The target is a HicB-like antitoxin domain-containing protein from Brachyspira.

Target sequence: MKKNIETFVANIYKVKSGYNSTFYDFDGCVSAGKTLEETVNNSKVALQMHIDGMIEDGEKIPKASSLEKIIKETEDEPITRMLIEVKVSREKKKRIDITLDESLLKTIDNLSPNRSEFISLAAKNYISSYYK

Starting nanobody binder, numbered sequentially along its chain: AVQLQASGGGFVQPGGSLRLSCAASGFTFSSYYMGWFRQAPGKEREFVSYISRTGGSTVYADSVKGRFTISRDNSKNTVYLQMNSLRAEDTATYYCAKTKGAFVGSRDRLVDYWGQGTQVTVSS

Predicted structure:
Amino acid sequence: MKKNIETFVANIYKVKSGYNSTFYDFDGCVSAGKTLEETVNNSKVALQMHIDGMIEDGEKIPKASSLEKIIKETEDEPITRMLIEVKVSREKKKRIDITLDESLLKTIDNLSPNRSEFISLAAKNYISSYYK
Amino acid sequence: AVQLQASGGGFVQPGGSLRLSCAASGFTFSSYYMGWFRQAPGKEREFVSYISRTGGSTVYADSVKGRFTISRDNSKNTVYLQMNSLRAEDTATYYCAKTKGAFVGSRDRLVDYWGQGTQVTVSS
């Protein structure tokens, strides 16, 4: 299966107590840390959460803006910029009701904290082996 | 007017549990990410957990991972923090927060609104 890895630019700012990050392409997606490394790590987590949330809400994920555009349009000069890789699923999620054996659900719950994610992966794997 | 009212704090022994609630009003609750922060006396406010608009995505500070669980009920305009296996270092005032998007990390001017806090004290 192909991975849906996309890259977005984080603007990193030095502040009094450490560092902050923002994403030009994602209004409100922010991170902070005491060190640059911590802030960059937190920015990846924040970006993944933000994208997953937009997908859950049915929002379209923007194409990554070019570094040239971001530099031109950023009013406050960041101390640095970083390319952040994240997984982007461009498929919409739809809420459905299904019925499964109680014992199967119990097993799934023991194996995974997220039953919807577990079931979706299992279905994708089954489909992949069915049509290969 | 935006209001975030945190409650459910109290005194608890180490290893105990508490459940915090944050009731929200004055905005469209389901349109915002919600989170918990905490501040111990003499320390800076620190990130605890965040939850996406629908609750499908959650993030935790390393110090609470595996012990705390964030959840939300959009029909009740309420976000919760289930705190298990409490330790003395969890003693703090706990605040709920709302933001337009995902936020990871401590102390940021980009939090849209801080609610009133609730005190959690874990006696050693």

All structures and binding outcomes here are computed predictions, not measurements.

What happens with L110I in the binder's CDR3, where leucine rests against target V30? The design ranks worse than the starting sequence, which remains the template, the best design so far and the base for further mutations. No reliable pose emerges, but moving the side chain's branch closer to the backbone may spoil the fit.

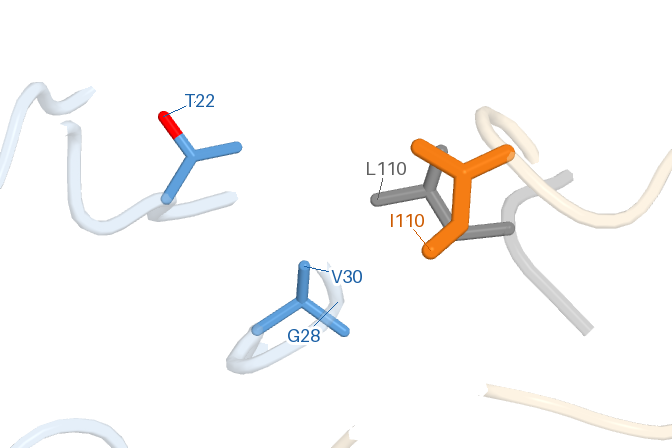
L110I is shown with target T22, G28 and V30, the old side chain in gray, the new in orange and the target in blue. These views use one predicted model apiece and draw its polar contacts as dashes; a bond that most other predictions lack is treated as absent in the text.

How does Y33R fare in CDR1, where tyrosine lies against target M49 and hydrogen-bonds to the backbone of M49 and H50? Predicted binding is much weaker. The binder cannot be placed with confidence; a flexible, charged arginine probably covers the nonpolar methionine less well than an aromatic ring.

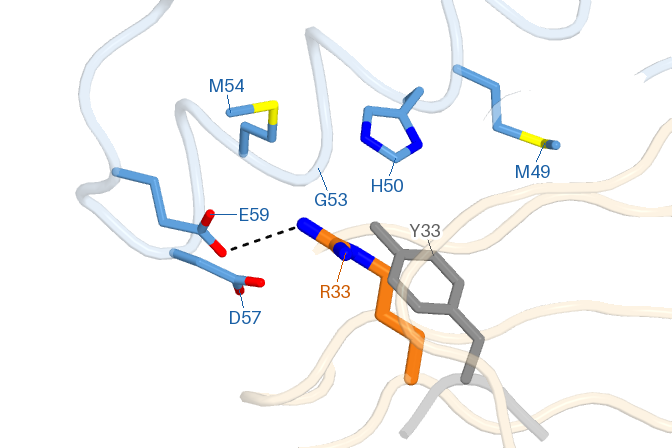
Y33R appears with target M49, H50, G53, M54, D57 and E59.

What if S57R in CDR2 is paired with V104P in CDR3? Binder S57 only grazes target M49, D52 and E56, while binder V104 makes backbone hydrogen bonds with target V30 and A32 and nestles against N42, V45 and A46. The pair ranks far worse and has no dependable pose. Proline lacks a backbone NH and could disrupt pairing with the target strand, though the arginine may also contribute.

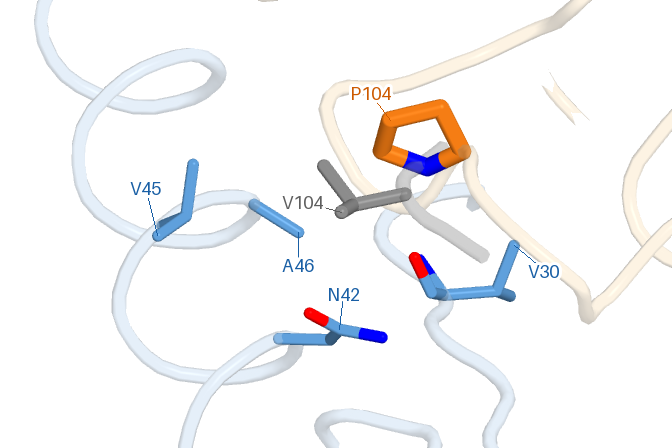
V104P is laid onto the template's pose beside target V30, N42, V45 and A46.

What does L110G do, removing the CDR3 side chain that meets target V30? It is expected to reduce affinity, and the binding geometry is uncertain. Since isoleucine also falls short, leucine's particular reach and shape seem to matter here.

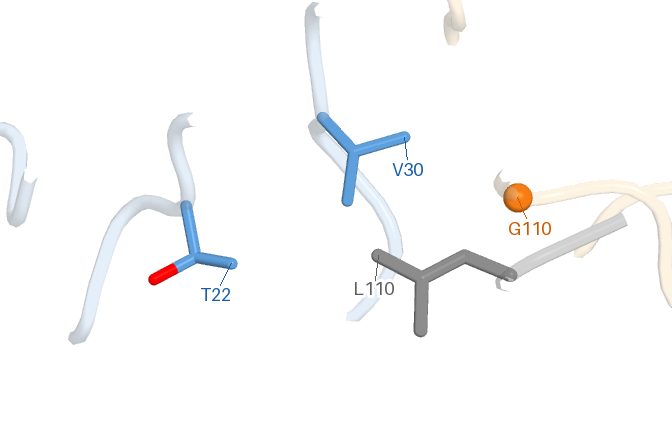
L110G is drawn with target T22 and V30.

How does Y33Q behave, putting a neutral amide where tyrosine meets target M49 and the H50 backbone? The mutation is predicted to be highly damaging. No trustworthy pose results. Glutamine and arginine can both donate hydrogen bonds, so their shared setback suggests that the ring's broad, rigid surface is important.

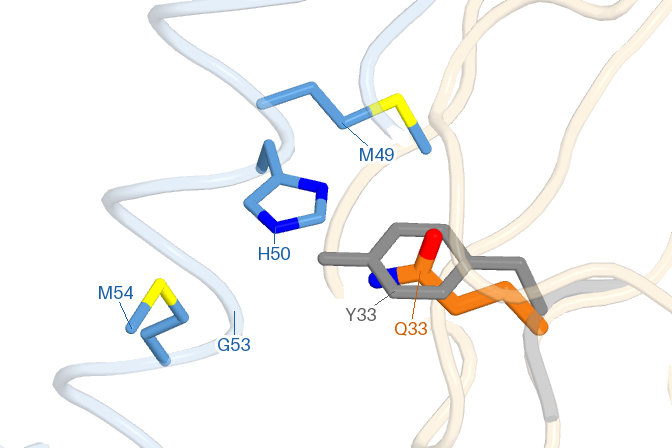
Y33Q is shown near target M49, H50, G53 and M54.

What follows from A102Y in CDR3? The alanine sits against target A46, M49 and H50, and its backbone hydrogen-bonds to H50 and to the V30 backbone. This design ranks far below the template. Its contacts cannot be assigned reliably, but a space that suits a methyl group is probably too tight for a tyrosine ring.

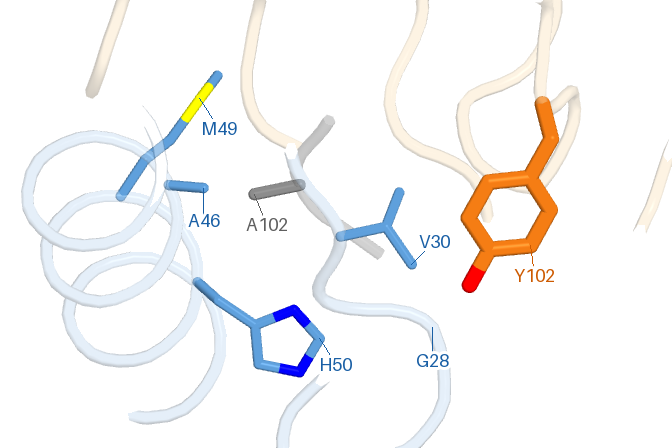
A102Y is overlaid on the template's pose with target G28, V30, A46, M49 and H50.

What about F103R, at the CDR3 residue lying across target strand residues V30 and S31? A large loss of affinity is predicted, with no convincing pose. A likely cause is the placement of a charge against nonpolar V30.

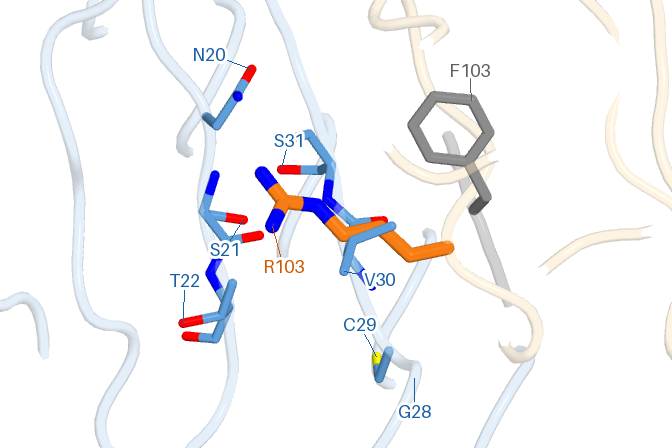
F103R is laid onto the template's pose among target N20, S21, T22, G28, C29, V30 and S31.

How does F103V compare, replacing that same ring over target V30 and S31 with a small branched side chain? Predicted binding is stronger, and this design becomes the template. Valine keeps the V30 contact, though not the one with S31. The position seems to need nonpolar character more than size, and valine's preference for extended backbones may suit a segment that pairs with a strand.

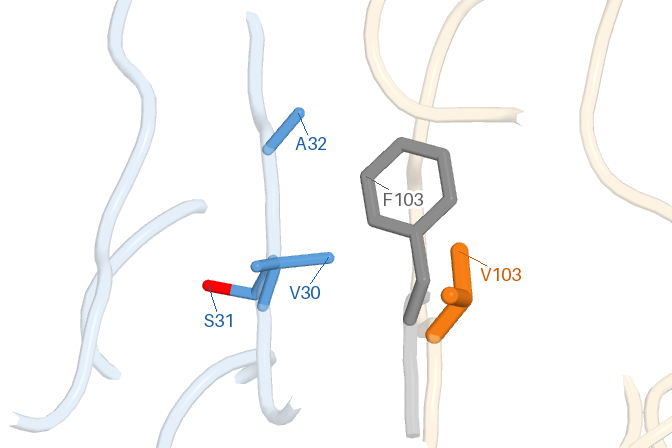
F103V appears beside target V30, S31 and A32.

What comes of combining G56Y in CDR2 with R107A in CDR3? In the template, binder G56 just brushes target E56, and binder R107 lies near the similarly charged target K34. The combination is predicted to be advantageous, and both mutations enter the template. The new tyrosine leans on target E56 and S116, while the alanine only skims target A32. Added contact surface, relief of charge repulsion or both could explain the gain.

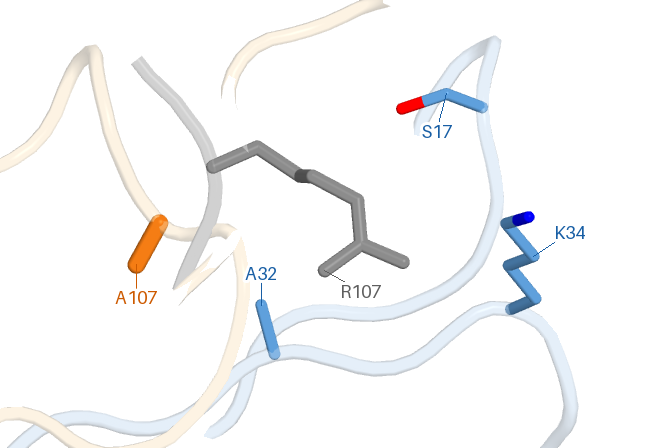
R107A is shown with target S17, A32 and K34.

What is the effect of I51F in CDR2 together with G101T in CDR3? Binder I51 has only marginal contact with target M49, as does binder G101 with target G28 and H50. The design ranks far worse, and its pose is unresolved. Phenylalanine might crowd the nanobody's own fold, or threonine might prevent a loop shape that glycine allows; the two effects cannot be separated.

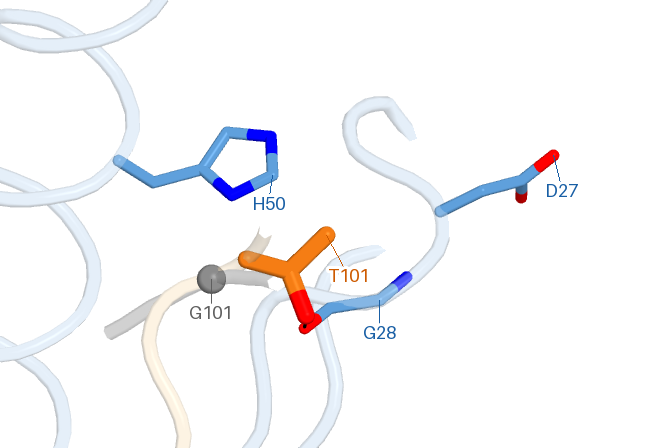
G101T is drawn beside target D27, G28 and H50.

How does S106K fare, at a CDR3 serine that scarcely reaches target A32? It is expected to reduce affinity sharply. The lysine makes only glancing contact with target S17 and A32, so the contacts do not explain a loss this large.

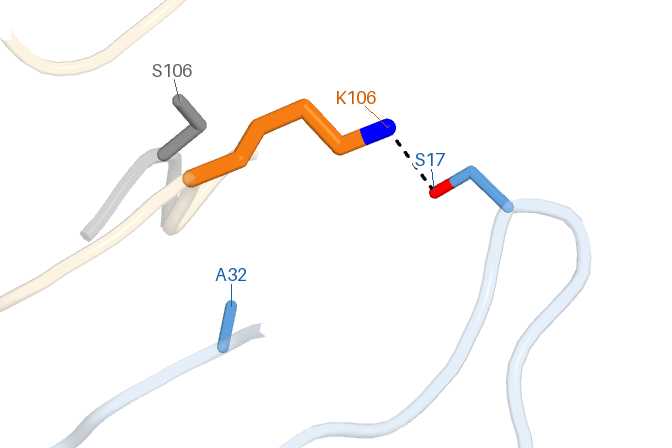
S106K appears with target S17 and A32.

What does A102L do at the alanine that faces target A46, M49 and H50 and pairs with the V30 backbone? Predicted binding is far weaker, with no reliable placement of the binder. Both leucine and tyrosine do poorly here, which points to a size limit that hydrophobicity cannot offset.

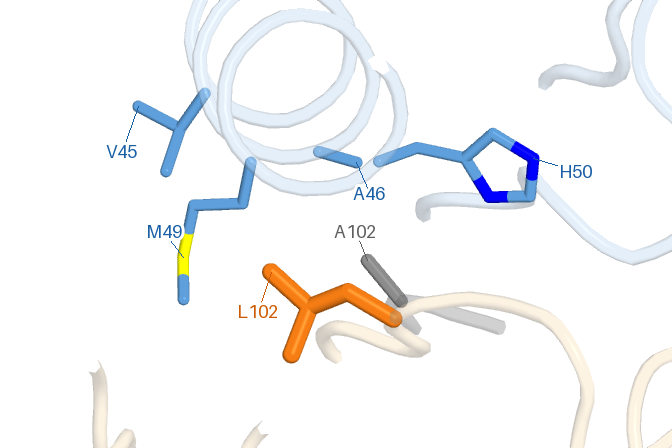
A102L is shown among target V45, A46, M49 and H50.

What happens with V59Y, where the CDR2 valine touches target helix residues V45 and M49? The design ranks much worse than the template. Tyrosine reaches the same target residues, so the contacts alone give no explanation, though its bulk or polar tip may fit this nonpolar patch less well.

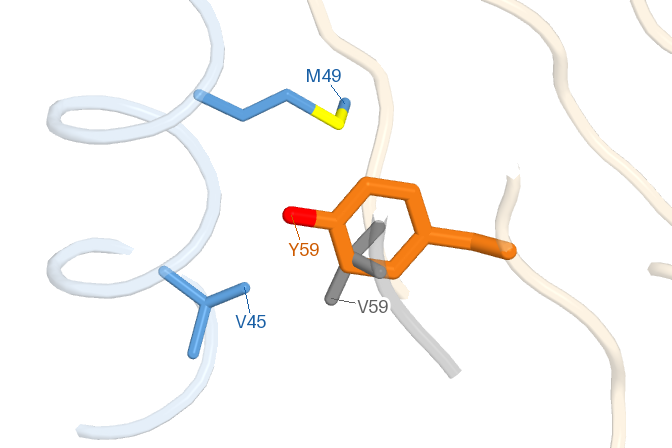
V59Y is drawn with target V45 and M49.

What results from V104L, lengthening the CDR3 residue that meets target N42, V45 and A46 and pairs with the backbone of V30 and A32? The change is predicted to be severely damaging. Leucine keeps the helix contacts and the A32 bond but loses the bond to V30. Binder A102 also loses its hydrogen bonds to target V30 and H50 and its packing against H50, although binder K100 gains contact with target G28. The extra carbon probably pushes the loop away from the strand.

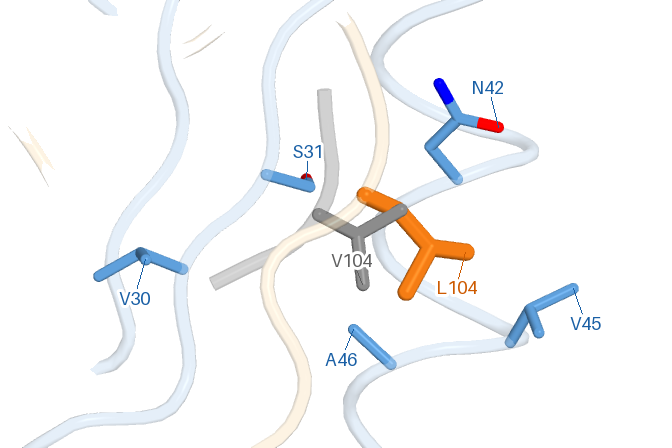
V104L appears with target V30, S31, N42, V45 and A46.

How does Y50N turn out, at a CDR2 tyrosine that lies against target M49? It is expected to enhance affinity and is carried into the template. Asparagine still touches M49, while binder Y56 now reaches target L121 and binder K100 settles against target D27 and G28. The smaller side chain may let the binder seat more closely, with benefits away from the mutation itself.

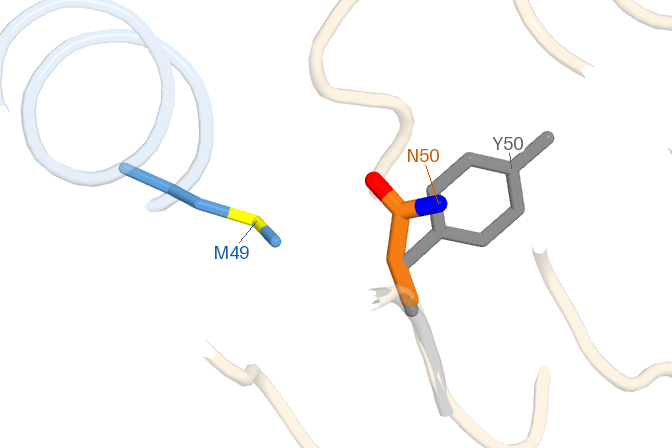
Y50N is shown beside target M49, with the previous binder laid onto the new pose.

What if Y33I in CDR1 accompanies S57N in CDR2? In this template, binder Y33 covers target M49, and binder S57 hydrogen-bonds to target E56 through both backbone and side chain. Predicted binding is much weaker, and no clear pose emerges. Losing the ring would fit the other results at position 33, but asparagine could also disturb the bonds to E56.

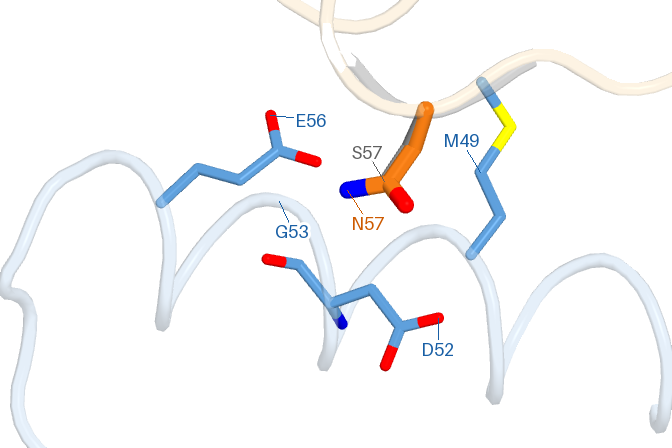
S57N is overlaid on the template's pose with target M49, D52, G53 and E56.

How do S52R and Y56R act together in CDR2? Binder S52 hydrogen-bonds to target E56, and binder Y56 rests on target E56 and L121. The design ranks far worse, leaving the template unchanged. Binder R52 forms salt bridges with target E56 and D57, presses against G53 and E56, and hydrogen-bonds to the G53 backbone; binder R56 pairs with target E117. However, binder S57 loses its bonds to target E56, and binder K100 loses contact with target G28. The new charge pairs apparently cannot repay the loss of compact hydrogen bonding and aromatic packing.

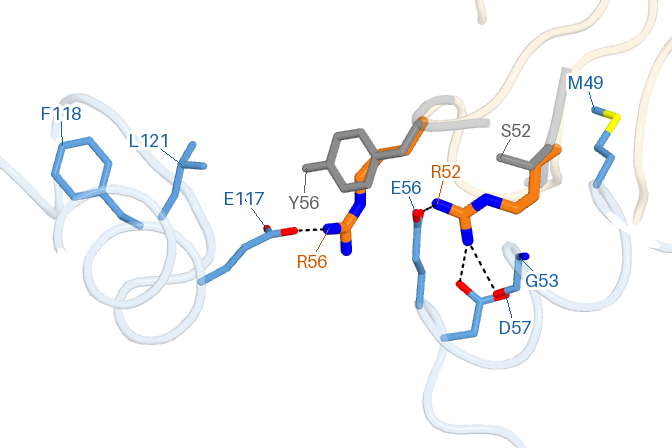
S52R and Y56R appear with target M49, G53, E56, D57, E117, F118 and L121.

The best design overall carries Y50N, G56Y, F103V and R107A, and it ranks far better than the start, with a confidently modelled interface.

Its sequence: AVQLQASGGGFVQPGGSLRLSCAASGFTFSSYYMGWFRQAPGKEREFVSNISRTGYSTVYADSVKGRFTISRDNSKNTVYLQMNSLRAEDTATYYCAKTKGAVVGSADRLVDYWGQGTQVTVSS

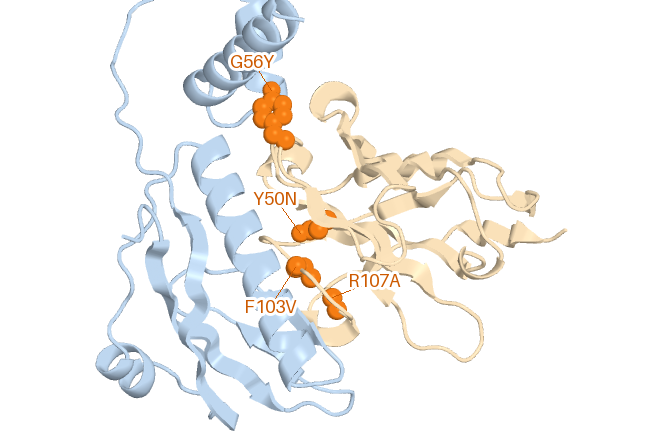
The final complex shows the target in pale blue and the binder in pale orange, with side chains that differ from the start as orange spheres.

For this target, the predictions favor a CDR3 whose backbone pairs with target V30 and A32, using compact nonpolar side chains: alanine at binder position 102 and valines at 103 and 104. Leucine is preferred at 110, against target V30 and S31, and binder K100 adds a salt bridge to target D27. Around target M49, the favored binder residues are aromatic Y33, the smaller N50 and nonpolar V59.

At the target's acidic patch, the predictions favor short hydrogen-bond donors. Binder S52, T54 and S57 engage target E56, while binder R53 pairs with target D57 and E59. Binder Y56 extends the interface to target L121, and framework N74 bonds to the backbone of target L111. The predictions argue against enlarging binder positions 59, 102 or 104, removing the ring at 33, or adding positive charge at 33, 103 or 106. Even beside acidic target residues, arginines at binder positions 52 and 56 together are predicted to weaken binding.